User: The target is FliS, a flagellar export chaperone from Oscillospiraceae. Where does this 70-residue minibinder sit on it?

Target sequence: MNPYQKYMQQSVTTMTPGQLLIALYDKAITEINKAIIFIEEKDIPRAHNSIMRVSDIVDALDAHLKVKYEISDNLAALYQYFRERLVQANVKKDPEILKEILPMITDLRDAFFEANKLVK

Starting design: MSLLSRLIVEALKVAKEGSEEAEEKFEKLYEKALEEGDKYAAAAVQLVFTMKALGNKEDYEEFEELYKKL

Here is the predicted structure of the unmutated complex.
């Protein structure tokens, strides 16, 4: 393992659970923006890869949902909606679908980020 | 502070403290958010409890490996 890889590995392993979730959301936002650009440039392979990265994040978040409260029918619906919209965006190469879900994901990230700062 | 942000803060307190007082305050805010049709309320709460679940080493490492891979 070269020193560069070792350094990156050490940096990732120091994140709190909240920081890790925020980092995953930030990555999803980045990949959505990249996918929009790649679609507009007609770079279909790169658009596919970026959309799949977002789908992987959504799948992981959806797959590990456990709640103390049985309150999450609406949450399951929201992540399922994201998953379905991402499939359609990828099939149709439609950037407007990505532009629809981007602010929803951003709003969740921002609200979580601000709240996480307030509660230490 | 928005209702969504307040709801997340109270959910974080429940996840961290677990007191009956924190749970009661959170539940009141959650019911208010649902009455107002807040489409993000359930998602916000679930994120907090997902964060708590990531205290499990196996789940944390799975998410960490995903992040490194991207």
């Amino acid at each position: 393992m070269n020193p560069y890889q070792k350094y990156m590995q050490q940096s990732v392993t120091t994140m709190t659970p909240g920081q890790l979730l925020i980092a995953l959301y930030d990555k999803a936002i980045t990949e959505i923006n990249k996918a929009i650009i790649f679609i507009e440039e007609k770079d279909i392979p790169r658009a596919h890869n970026s959309i799949m990265r977002v789908s992987d994040i959504v799948d992981a978040l959806d797959a590990h949902l456990k709640v103390k409260y049985e309150i999450s029918d609406n949450l399951a619906a929201l992540y399922q909606y994201f998953r379905e919209r991402l499939v359609q965006a990828n099939v149709k190469k439609d950037p407007e679908i990505l532009k629809e879900i981007l602010p929803m994901i951003t709003d969740l990230r921002d609200a979580f980020f601000e709240a996480n700062k307030l509660v230490k | 502070m928005s209702l969504l942000s307040r709801l997340i803060v109270e959910a974080l307190k429940v996840a961290k403290e677990g007191s009956e007082e924190a749970e009661e305050k959170f539940e009141k805010l959650y019911e208010k958010a649902l009455e107002e049709g807040d489409k993000y309320a359930a998602a916000a709460v679930q994120l907090v409890f997902t964060m708590k679940a990531l205290g499990n080493k196996e789940d944390y490492e799975e998410f960490e490996e995903l992040y490194k891979k991207l």

Advisor: It covers a mostly helical site. Binder helix 1 lies along target A111, A115 and V119, helix 3 runs from target M104 past Y25 to P17, and helix 4 rests on target L20, L24 and A60. All structures and effects on binding here are computed, not measured.

User: What does the candidate S5→V + L47→D do?

Advisor: Predicted binding is improved. In helix 1, S5 only grazes the target, whereas valine rests against target A111, E114 and A115. In helix 3, L47 lies against target Y25 and F112, while aspartate touches target L21 and Y25 and hydrogen-bonds to Y25 and Y79. Tyrosine hydroxyls can satisfy a carboxylate in otherwise oily surroundings, though neither mutation can be credited alone. Both enter the working design.

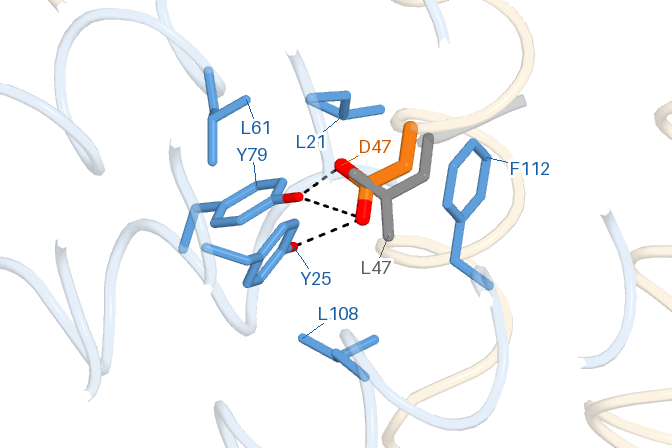
Binder L47→D near target Y25, Y79 and F112, with the old side chain gray, the new one orange and target residues blue. Only one of the repeated predictions is pictured each time, with dashes for its possible hydrogen bonds; the description keeps to bonds found in a majority of the models.

User: And F63→Y?

Advisor: The modelled interface improves, and the mutation is kept. In helix 4, phenylalanine contacts target L20, L24, A60 and H64. Tyrosine retains target L24 and A60 and adds a hydrogen bond to the A60 backbone, which probably outweighs the lost packing.

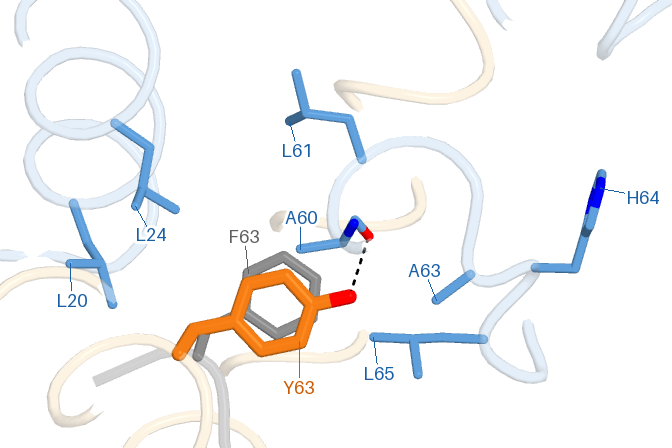
Binder F63→Y beside target L24, A60 and H64.

User: How does Y60→R fare?

Advisor: Predicted binding is greatly reduced, so Y60 stays. This helix 4 tyrosine covers target M15, P17 and L20 and hydrogen-bonds to the M15 backbone. Arginine bonds to the backbone of target V12 and M15 but packs only against L20. Polar bonding apparently cannot replace the ring's broad nonpolar contact.

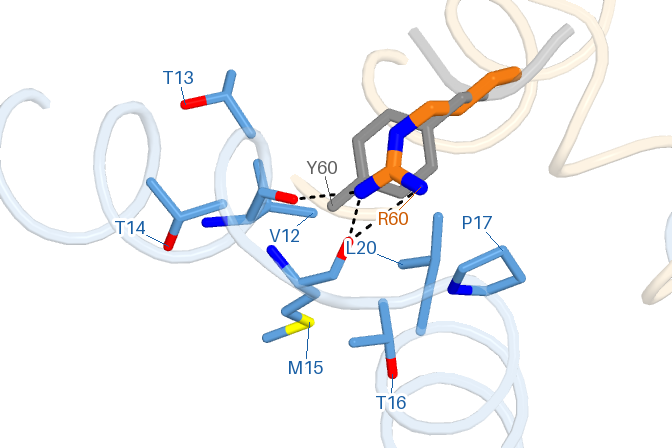
Binder Y60→R near target V12, M15, P17 and L20.

User: What about V45→I?

Advisor: This candidate is less likely to bind, by the model, and is dropped. In helix 3, valine only brushes target I71, while the longer isoleucine settles against it. That looks harmless, and the contacts do not explain the decline.

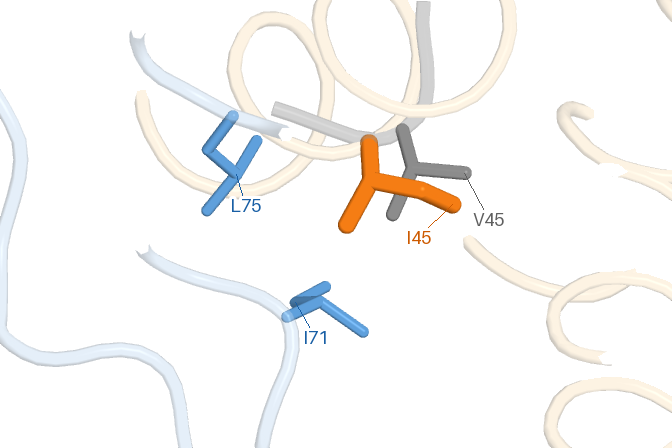
Binder V45→I beside target I71 and L75.

User: What happens with Y40→N?

Advisor: The modelled interface deteriorates sharply. Y40, at the start of helix 3, spans target L78, M104, D107 and L108 and hydrogen-bonds to D107. Asparagine touches only target L108, suggesting it is too short to serve this patch. The working design keeps tyrosine.

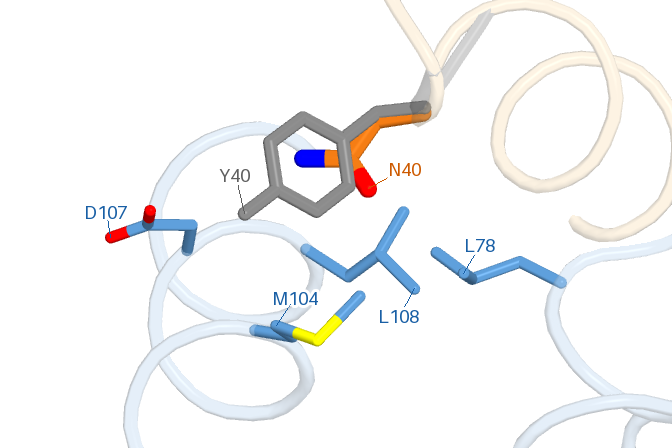
Binder Y40→N among target L78, M104, D107 and L108.

User: And Y63→L?

Advisor: Predicted binding is strongly reduced, and Y63 remains. Leucine still meets target L24 and A60 and picks up H64, but has no hydroxyl for the A60 backbone. Binder Q46 also loses its bond to the backbone of target L61. The ring and hydroxyl seem to supply a fit that hydrophobicity alone does not.

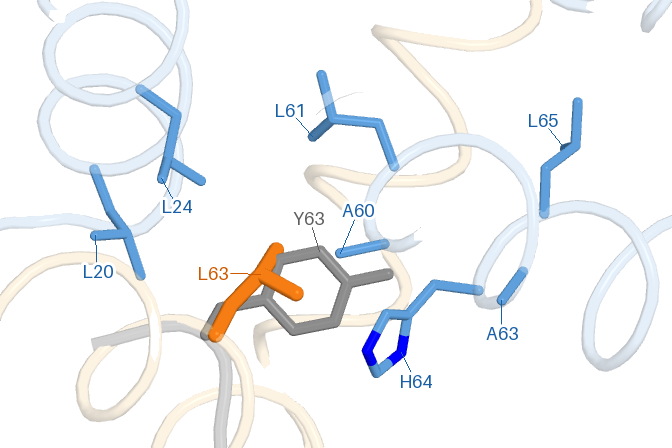
Binder Y63→L near target L24, A60 and H64.

User: What does Q46→N do?

Advisor: The model makes it less likely to bind. Glutamine in helix 3 hydrogen-bonds to target D62 and the L61 backbone. Asparagine keeps the packing against target L75 and Y79 and the L61 bond, but trades D62 for the L65 backbone. The longer amide may reach its partners more comfortably, and it stays.

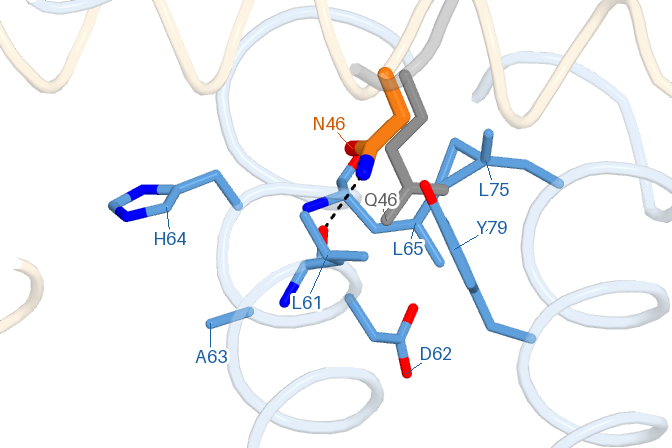
Binder Q46→N with target L61, D62, L65 and Y79.

User: How about K39→R?

Advisor: Predicted binding is essentially unchanged. Lysine, in the loop before helix 3, leans on target M104, while arginine only skims target L78, Y81 and M104. That contact appears to matter little. The working design retains K39.

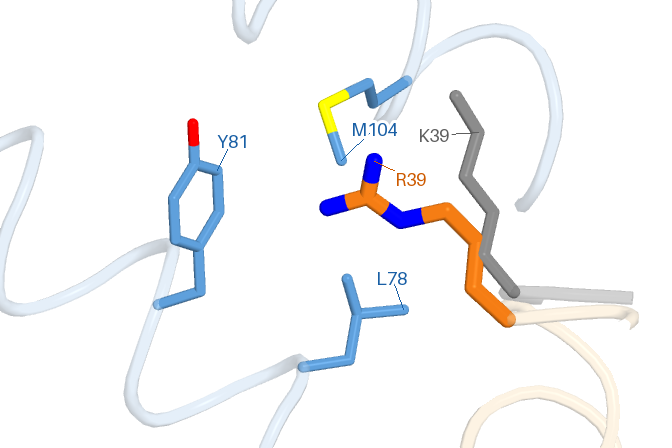
Binder K39→R near target L78, Y81 and M104.

User: And A53→L?

Advisor: The modelled interface deteriorates, so alanine stays. Neither residue holds a steady target contact from this helix 3 position. Elsewhere, binder A42 loses target L75 and binder V48 loses target F112, so the added bulk may shift how the helix sits.

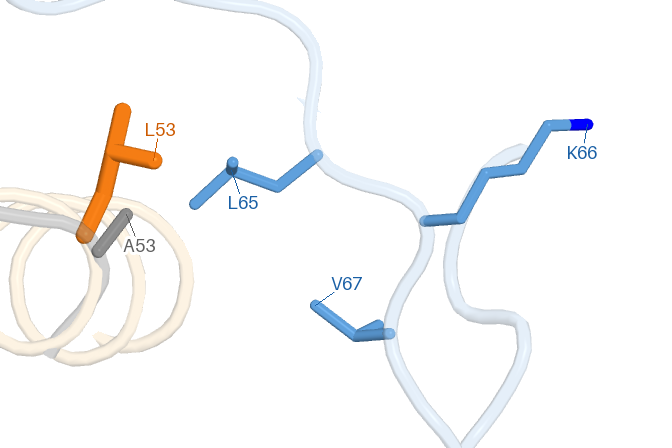
Binder A53→L near target L65, K66 and V67.

User: What comes of M51→Y?

Advisor: Predicted binding is reduced, and M51 is retained. Both side chains reach from helix 3 to target P17, G18 and F112. With tyrosine, binder T50 bonds to the target L61 backbone in place of binder Q46, which also loses target L75, and binder Y60 leaves target P17. A rigid ring may disturb neighbours that flexible methionine accommodates.

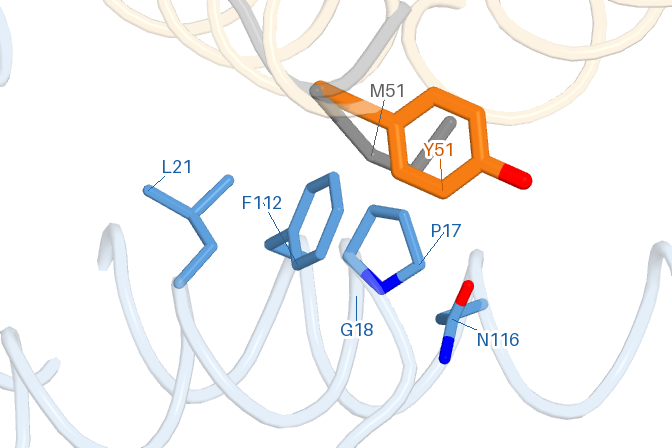
Binder M51→Y beside target P17, G18 and F112.

User: What about Y40→L + Y60→R?

Advisor: The pair is far less likely to bind, by the model, and neither is adopted. L40 keeps packing against target M104, D107 and L108 but loses L78 and the D107 hydrogen bond. R60 again gives up packing against target M15 and P17. Since Y60→R alone is already very costly, leucine's share is unclear.

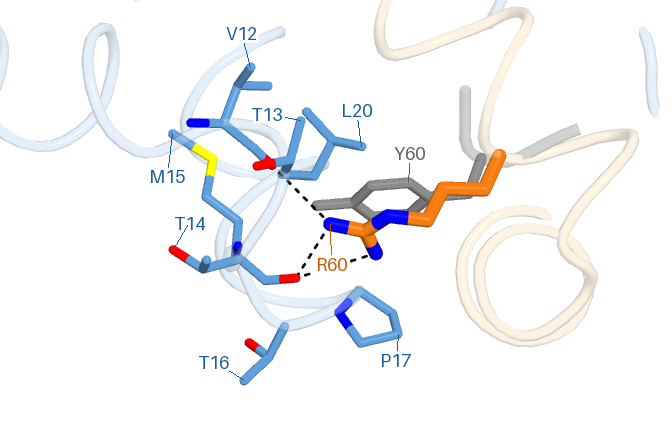
Binder Y60→R, from the paired mutations, near target M15, P17 and L20.

User: How does L12→M fare?

Advisor: This candidate is more likely to bind, by the model. In helix 1, leucine touches target A115 and V119. Methionine keeps these and extends to target F112 and N116, probably because its longer, unbranched chain can follow the helix surface. M12 joins the working design.

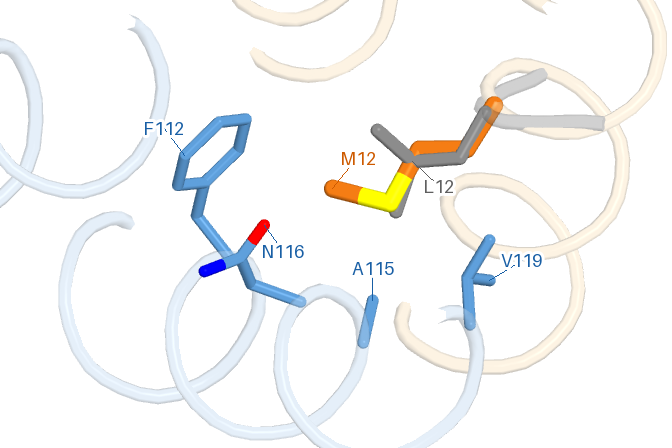
Binder L12→M against target F112, A115, N116 and V119.

User: And Y40→K?

Advisor: Predicted binding is reduced, so Y40 stays. Lysine preserves contact with target L78 and L108 and forms a salt bridge with D107, but both it and binder K39 lose target M104. Engaging the aspartate may be why this loss is milder than with asparagine, though a slender chain covers less than a ring.

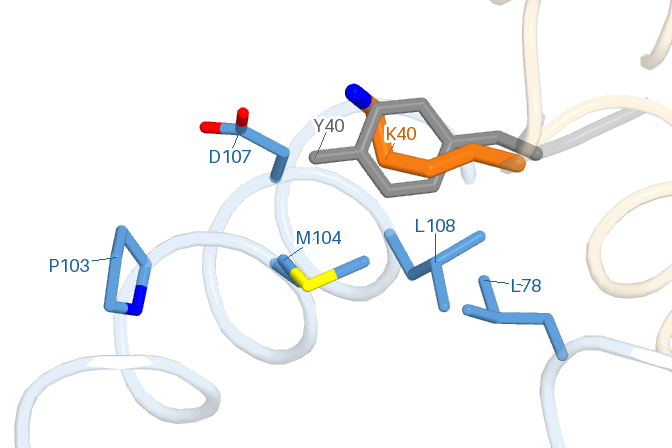
Binder Y40→K among target L78, M104, D107 and L108.

User: What does E27→D do?

Advisor: The modelled interface is about as good as before. Glutamate in helix 2 only grazes target Y69, and the shorter aspartate has no lasting contact. With the charge preserved, there seems little to lose or gain. E27 is left in place.

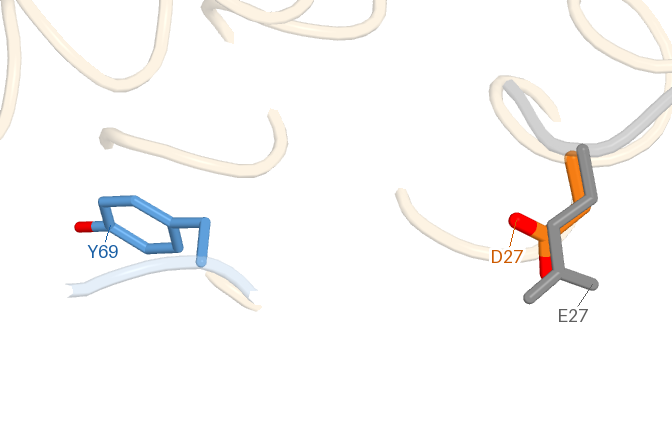
Binder E27→D near target Y69.

User: What about T50→A?

Advisor: Predicted binding is greatly reduced. Threonine in helix 3 sits against target L21, whereas alanine scarcely reaches target L21, L61 or H64. The smaller residue may leave a gap within the interface that new contacts elsewhere, such as binder Y30 with target I71, do not offset. T50 stays.

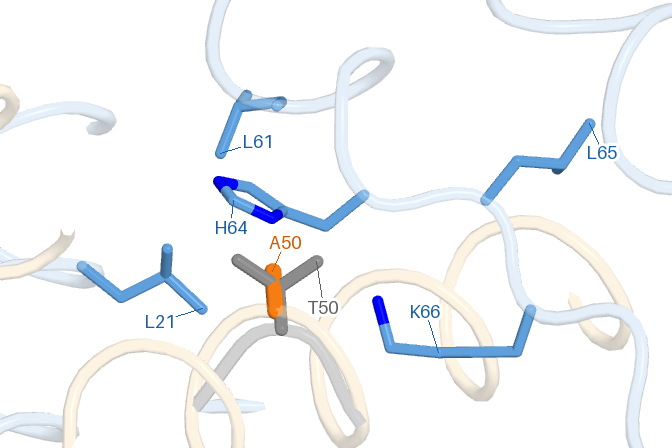
Binder T50→A near target L21, L61 and H64.

User: How does Y63→L fare now that the binder carries M12?

Advisor: Again the modelled interface deteriorates markedly, and tyrosine is kept. Leucine exchanges target L65 for H64 and loses the bond to the A60 backbone. As before, binder L66 moves from target L24 to D56. The repeat supports a role for the hydroxyl-bearing ring in seating helix 4.

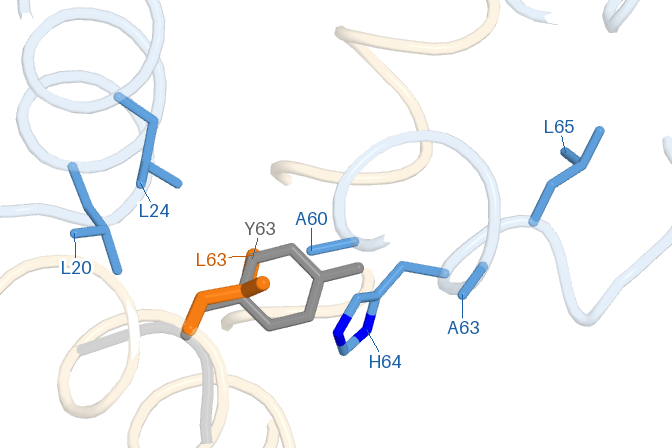
Binder Y63→L with target L24, A60, H64 and L65.

User: And Y40→I?

Advisor: By the model, it is much less likely to bind, and it is set aside. Isoleucine holds target L78 and L108 but loses M104 and D107. Like asparagine, it does not engage the target aspartate, suggesting that this position needs length and a polar tip as well as packing.

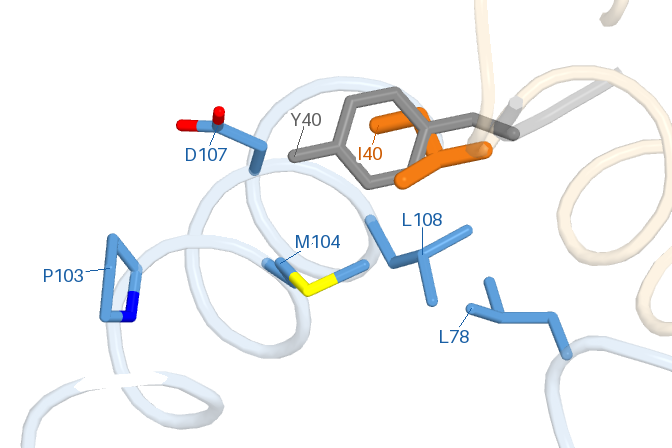
Binder Y40→I among target L78, M104, D107 and L108.

User: Which design is best overall?

Advisor: The one carrying S5→V + L12→M + L47→D + F63→Y. Its predicted binding is greatly improved over the start, and its interface is modelled with confidence.

Final design: MSLLVRLIVEAMKVAKEGSEEAEEKFEKLYEKALEEGDKYAAAAVQDVFTMKALGNKEDYEEYEELYKKL

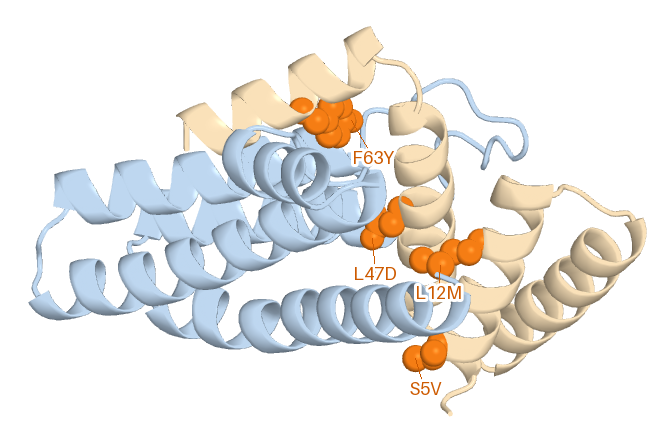
The whole final complex, with the target pale blue, the binder pale orange and side chains that differ from the start as orange spheres.

User: What does this target want from a binder?

Advisor: The predictions favor broad nonpolar contact with well-placed hydrogen bonds. Binder tyrosines supply both: Y40 bonds to target D107, Y60 to the target M15 backbone and Y63 to the target A60 backbone, each while its ring covers nearby hydrophobic residues.

In binder helix 3, they favor Q46 reaching target D62, T50 filling the space by target L21, and flexible M51 against target P17 and F112. In helix 1, they favor methionine at 12, spanning target F112 to V119. Binder V5 against target A111 and A115, and binder D47 bonding to target Y25 and Y79, are supported only as a pair.

Conservative swaps at binder 27 and 39 appear neutral. The predictions argue against adding bulk at binder 45, 51 or 53, shortening 46 or 50, and replacing the tyrosines at 40, 60 or 63 with nonaromatic side chains, even ones that offer a salt bridge or a new hydrogen bond.